How do you grip a protein surface that mixes a strand's backbone hydrogen-bonding groups, greasy side chains and charges of both signs? Each polar group that a binder buries gives up water and needs a partner in return. That is the problem posed by our target, a bacterial cytotoxic translational repressor from a toxin-antitoxin stability system.

Target sequence: MFPPPITVVETATFKNDADSLLGEEERLELITSLARNPEAGKVMPGTGGVRKLRFARAHEGKSGGYRVIYYFYNEDMPLFALMLYPKNAKCSLTQGERNALKQLARELIDSYNPR

Starting minibinder, 75 residues: MSKLEKIAKEFEKRIKKELGVEVTVKIKYDKKYGFMVQVLYKPLGERMSVPARPGEKEYAQKEAKKILKKLLEKQ

This is the structural model for those sequences.
């Protein structure tokens, strides 16, 4: 029996980004890949466990890729897709953005693991 | 209206009745990835995607409802 893929929640920010950047087929492929392999992205330092994944279309070159920012803690809560941007639009997140992601990650854990 | 669309509209009605919120539900099938139940919560613009194996559409709907409740509690 294969383990089920986890639930993916697209935040409003991610959904808005994806609406402008991806076709529906690309979006299904991305969501499914996250659901099946939630640890594929690397943890970004200073974010409390937020991950960054490089995503490219099947028939696009490497220069046509995107960066996917998401949070995955464990199988007891959904994976949260937080941001999406083209590779060439932004090389890194600011420290303020990293701090905001860290706070969001803590809030998500508290919501799903209340004392 | 297709069979999947009828199931999706029934789930929309159930969520509105049980939780008092409007959602849009789409159920997609992909030969490679299986079923995906997608629930859009319009007031916040968030979308949940709950994958399901064949025959597990009711499980996916139950999981989506559970997660939606948690998200509503965060408001």
């Amino acid at each position: 029996m294969f383990p089920p893929p986890i639930t993916v929640v697209e935040t409003a920010t991610f959904k808005n980004d994806a609406d402008s950047l991806l076709g529906e087929e690309e979006r299904l492929e991305l969501i499914t890949s996250l659901a099946r392999n939630p640890e594929a992205g690397k943890v970004m330092p200073g974010t409390g466990g937020v991950r960054k994944l490089r995503f490219a279309r099947a028939h696009e070159g490497k220069s046509g890729g995107y960066r996917v920012i998401y949070y995955f803690y464990n199988e007891d809560m959904p994976l949260f897709a937080l941001m999406l941007y083209p590779k060439n639009a932004k090389c890194s997140l600011t420290q303020g953005e990293r701090n905001a992601l860290k706070q969001l990650a803590r809030e998500l854990i508290d919501s799903y693991n209340p004392r | 209206m297709s069979k999947l669309e009828k199931i999706a509209k029934e789930f929309e009605k159930r969520i509105k009745k049980e939780l008092g919120v409007e959602v849009t539900v789409k159920i997609k099938y992909d030969k490679k990835y299986g079923f995906m139940v997608q629930v859009l919560y319009k007031p916040l613009g968030e979308r949940m995607s709950v994958p399901a194996r064949p025959g597990e559409k009711e499980y996916a709907q139950k999981e989506a409802k559970k997660i939606l409740k948690k998200l509503l509690e965060k408001q």

All structures and binding effects described here are computed, not measured. At the start, the binder's third strand pairs with target Val8 and Glu10, its first two strands reach the target helix carrying Leu28, and its second helix lies by target Tyr112. Each round ranks a variant against the parent sequence, the best design so far.

Round 1. What does I67H do in the binder's second helix?

Result: Predicted affinity is much higher. Ile67 rests against target Thr7 and Pro78, whereas His67 meets target Val9 and Phe80 and hydrogen-bonds to Tyr112. The ring probably suits this spot because it can both pack and satisfy a polar neighbor. I67H joins the parent sequence.

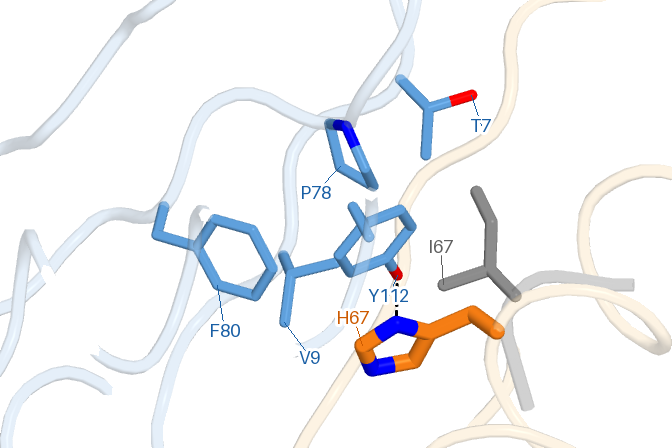
I67H with target Thr7, Val9, Pro78, Phe80 and Tyr112, showing the old side chain in gray, the new in orange and target residues in blue. In every panel, a dashed line is a polar contact in that particular model; some don't hold up in repeat predictions, and the text doesn't count them.

Round 2. How does L44S fare in a binder loop?

Result: It comes out behind in the prediction. Both leucine and serine only graze target Ala12, and small gains and losses elsewhere offer no clear explanation. Leu44 stays.

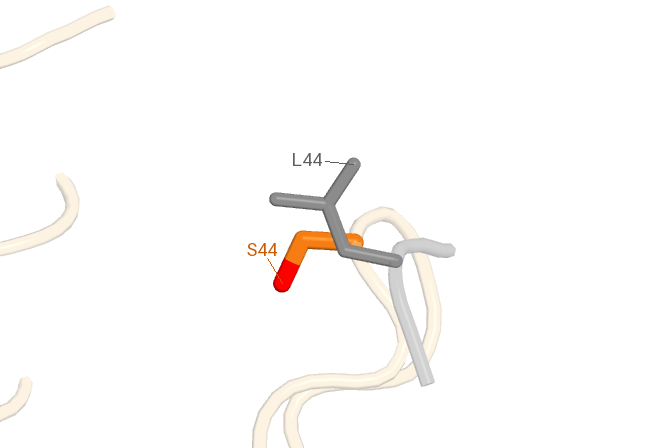
L44S, with no target residue near enough to draw.

Round 3. What about I7V/L44K, in the binder's first helix and that same loop?

Result: The pair is predicted to diminish binding and is dropped. Binder position 7 has no steady target contact either way, and Lys44 remains at the fringe of target Ala12. Leucine may support the loop itself, though I7V could share the blame.

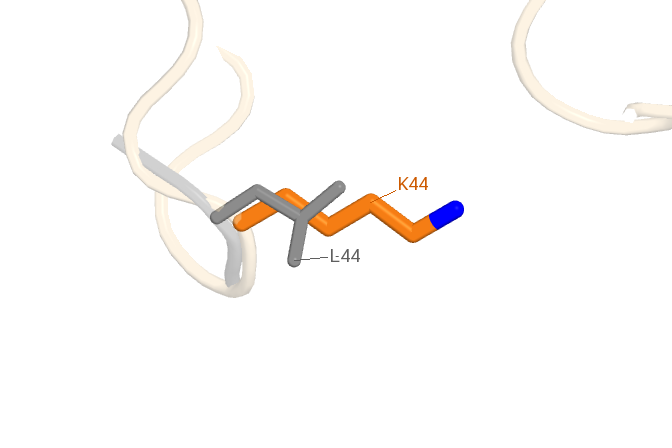
L44K, with no target residue within drawing range.

Round 4. What happens with E63Y in the binder's second helix?

Result: It is predicted to be strongly deleterious. Glu63 hardly reaches target Thr7, while Tyr63 presses on target Pro4 and Pro5. The binder shifts, and its Pro51 loses target Pro5 and Ile6, suggesting that the bulky ring displaces a better arrangement. Glu63 stays.

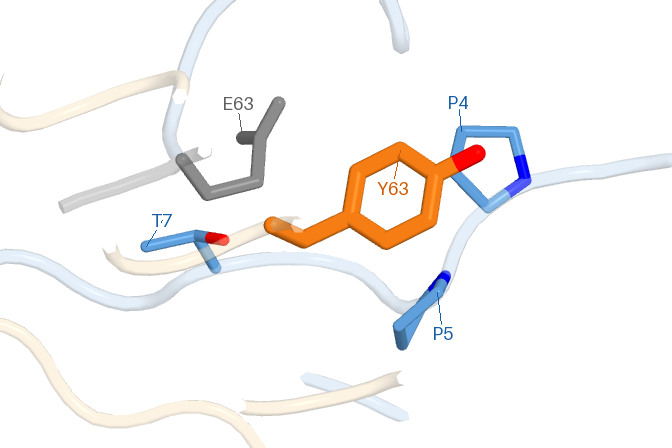
E63Y with target Pro4, Pro5 and Thr7.

Round 5. How does the binder's third strand take V50L?

Result: Predicted affinity is lower, so Val50 remains. Leucine sits more firmly against target Thr7, but binder Tyr33 loses target Arg36. Valine's branched shape favors strands, which may matter more than the added contact.

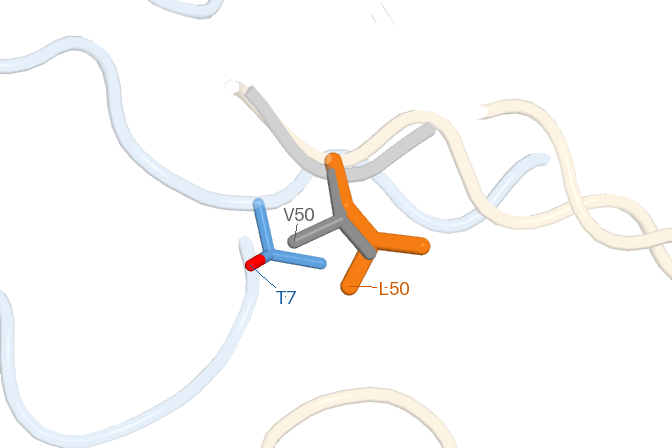
V50L beside target Thr7.

Round 6. What follows from R47E/R53A, in the binder's third strand and the next loop?

Result: This variant comes out far behind in the prediction and is set aside. Glu47 keeps the backbone hydrogen bond to target Glu10 and pairs with target Arg27, but forfeits arginine's salt bridges to target Glu10 and Glu24 and puts like charges together. Ala53 also gives up packing against target Pro4. Either substitution could contribute.

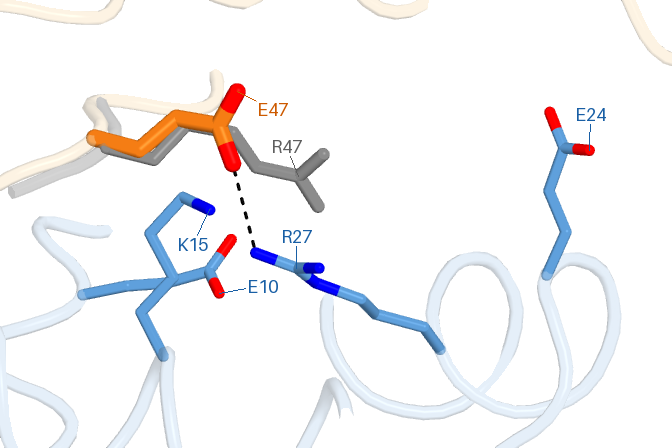
R47E among target Glu10, Lys15, Glu24 and Arg27.

Round 7. And V39I/P51I, in the binder's second and third strands?

Result: Together they are predicted to be very harmful, and neither is kept. Binder position 39 makes no lasting target contact. Ile51 retains target Pro5 and trades Ile6 for Thr32, while binder His67 loses target Val9 and Phe80. That distant disturbance may be the cost, but it cannot be assigned to one substitution.

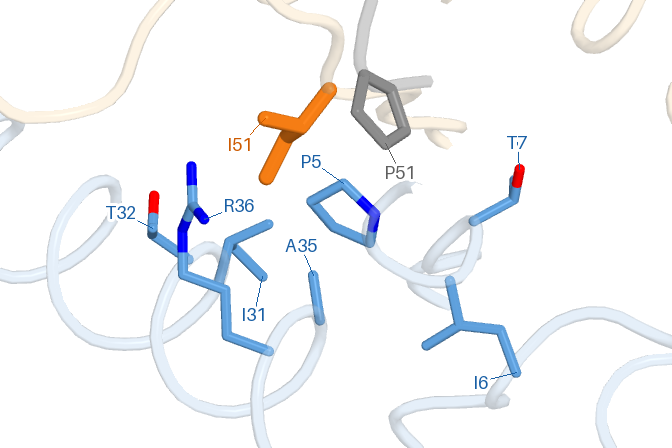
P51I with nearby target residues, including Pro5, Ile6 and Thr32.

Round 8. What is the effect of D30R/M48I, in the binder's first and third strands?

Result: The pair is predicted to boost binding. Asp30 touches target Thr32, whereas Arg30 forms salt bridges with target Glu24 and Glu25 and lies against Leu28. Ile48 has less contact with target Thr7 and Val9 than methionine does. Matching the acidic patch seems the likelier benefit, although neither substitution is tested alone. Both enter the parent sequence.

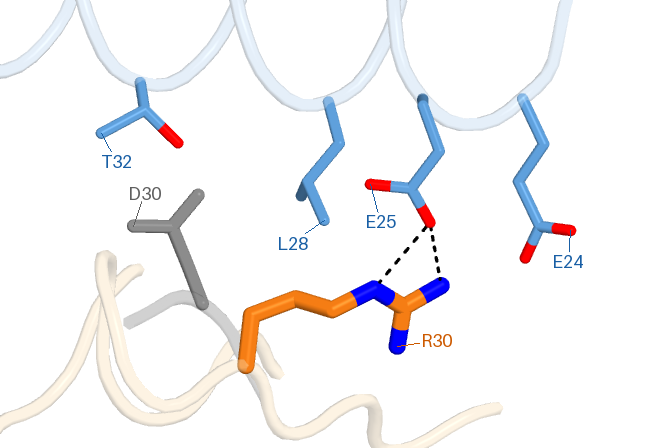
D30R with target Glu24, Glu25, Leu28 and Thr32.

Round 9. How does G45V play out in the binder's third strand?

Result: Predicted affinity is much lower. Both residues only skim target Thr11, Ala12 and Lys15, so the contacts explain little. Glycine may allow a backbone shape or close approach that valine cannot, and it stays.

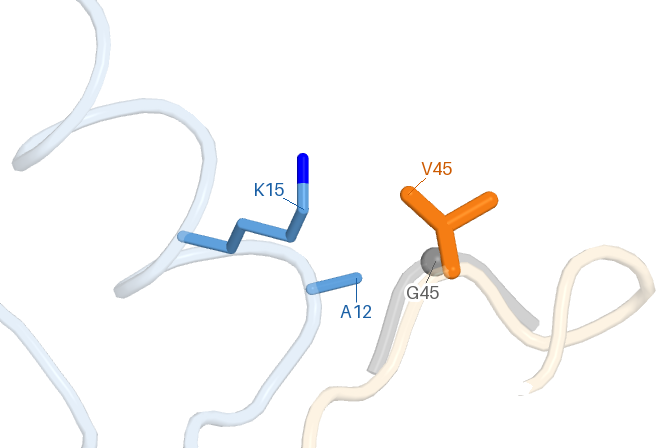
G45V near target Ala12 and Lys15.

Round 10. What does R53K change in the loop after that strand?

Result: It is predicted to be neutral. Arg53 hydrogen-bonds to the backbone of target Phe2, while lysine finds no steady partner, so that bond appears to be worth little. The parent sequence is unchanged.

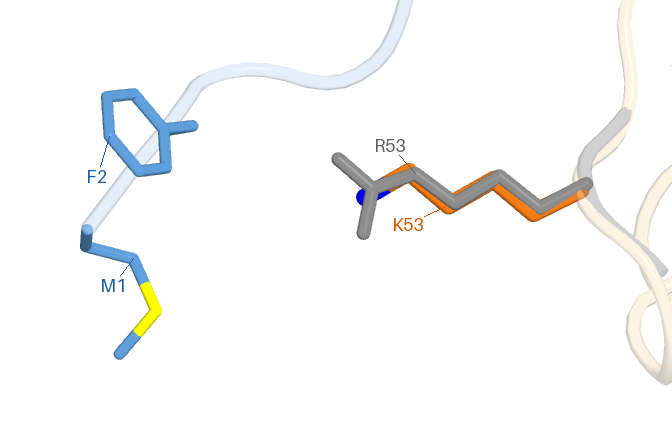
R53K with target Met1 and Phe2.

Round 11. What about K74M, at the end of the binder's second helix?

Result: It comes out ahead in the prediction and is carried forward. Met74 keeps lysine's contact with target Ser111 and adds Tyr112, while binder Leu71 settles onto target Val9 and Phe80. A flexible, nonpolar side chain plausibly helps seat the helix on this hydrophobic patch.

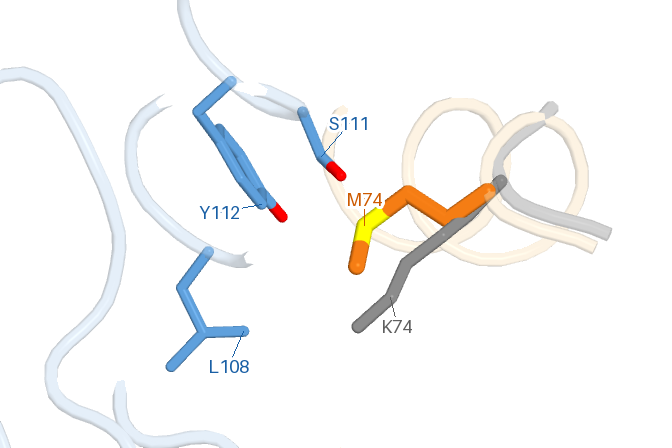
K74M with target Leu108, Ser111 and Tyr112.

Round 12. How does Y33Q/R53F fare, in the binder's second strand and the loop after its third?

Result: The combination is predicted to be deleterious and is not retained. Tyr33 lies against target Glu29 and Thr32 and makes a backbone hydrogen bond with target Arg36; glutamine scarcely engages that helix. Phe53 gains target Pro5, but binder Arg30 loses its bridge to target Glu24. Lost tyrosine packing is one possible cause.

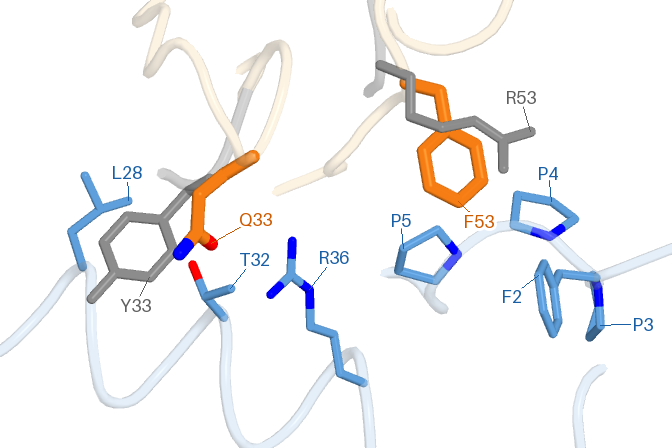
Y33Q/R53F with target residues including Pro5, Leu28, Thr32 and Arg36.

Round 13. What does P51V do in the binder's third strand?

Result: It is predicted to be harmless, with no real gain, so Pro51 stays. Valine preserves the contacts with target Pro5 and Ala35 and adds Thr32. Proline itself therefore seems dispensable, and round 7 may reflect isoleucine's extra bulk or the accompanying V39I.

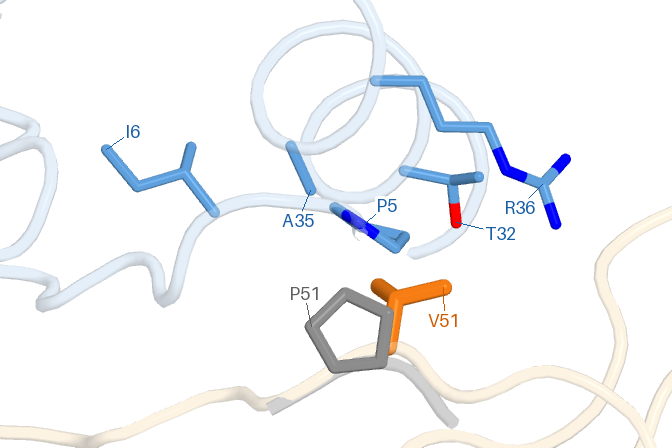
P51V with target Pro5, Ile6, Thr32, Ala35 and Arg36.

Round 14. And R47V/K70M, in the binder's third strand and second helix?

Result: Predicted affinity is lower, and both are discarded. Val47 maintains backbone pairing with target Glu10 but cannot form the salt bridge. Met70 still touches target Tyr112 but lacks lysine's hydrogen bond to the backbone of target Ser111. Either polar loss could matter.

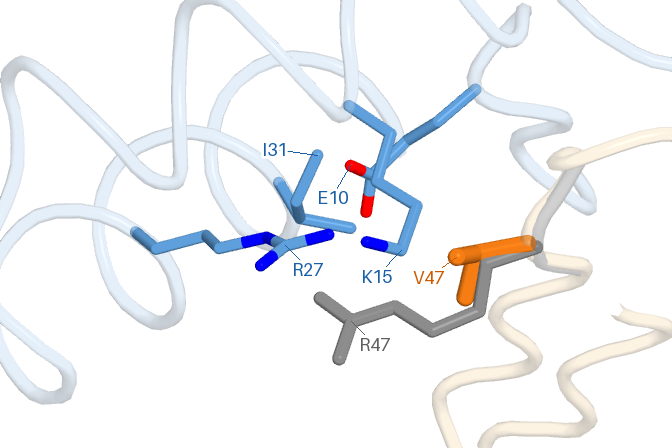
R47V with target Glu10, Lys15, Arg27 and Ile31.

Round 15. What happens with M36D in the binder's second strand?

Result: It is predicted to diminish binding. Met36 covers target Leu28 and Ile31, while aspartate reaches only Leu28. A short, charged side chain is probably a poor match for these greasy residues. Met36 remains.

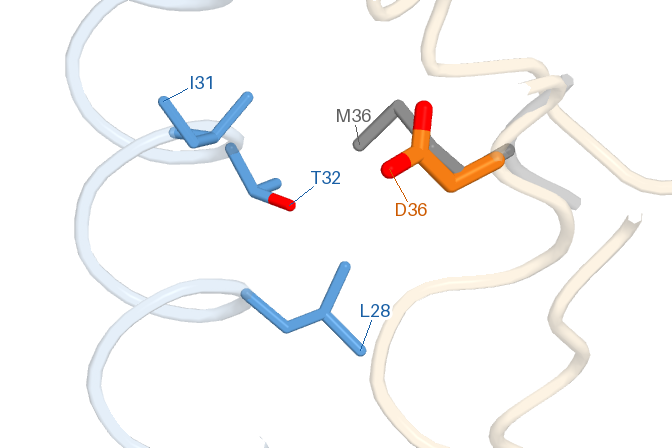
M36D with target Leu28, Ile31 and Thr32.

Round 16. What comes of F35L/E46I, in the binder's second and third strands?

Result: The pair is predicted to be beneficial, and both are kept. Binder position 35 has no steady target contact before or after. Glu46 rests on target Thr11, while Ile46 only brushes target Val9 through Ala12. The contacts do not explain the gain; isoleucine's preference for strands or better internal packing might.

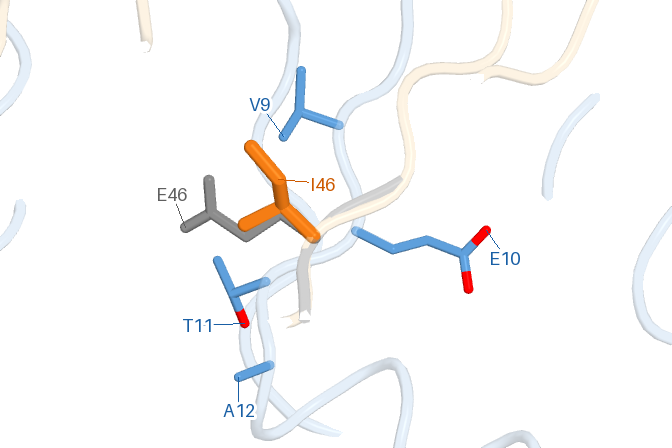
E46I alongside target Val9, Glu10, Thr11 and Ala12.

The best design in the series carries D30R/F35L/E46I/M48I/I67H/K74M and comes out far ahead of the start in the prediction, with a confidently modelled interface.

Final sequence: MSKLEKIAKEFEKRIKKELGVEVTVKIKYRKKYGLMVQVLYKPLGIRISVPARPGEKEYAQKEAKKHLKKLLEMQ

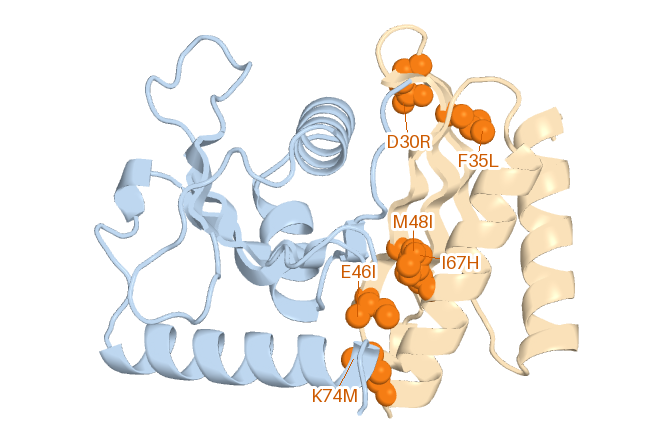
The final complex, with the target in pale blue, the binder in pale orange and side chains that differ from the start as orange spheres.

So what does this target want? The predictions favor a binder strand whose Gly45, Arg47 and Ser49 pair with the backbone of target Ala12, Glu10 and Val8. Along that strand, they prefer glycine at 45, a positive side chain at 47 and compact residues at 50 and 51. Against the target helix, they favor binder Lys28 and Arg30 facing target Glu24 and Glu25, with aromatic Tyr33 and nonpolar Met36 from the binder covering the surface around target Leu28.

On the binder's second helix, histidine at 67 brings the largest predicted gain, although in the final model it rests on target Thr7 and Pro78 without its earlier hydrogen bond. Nonpolar Leu71 and Met74 on that helix cover the patch around target Phe80 and Tyr112. The predictions argue against acidic residues at binder position 36 and probably 47, a bulky ring at 63, extra bulk at 45 or 50, and polar replacements for Leu44.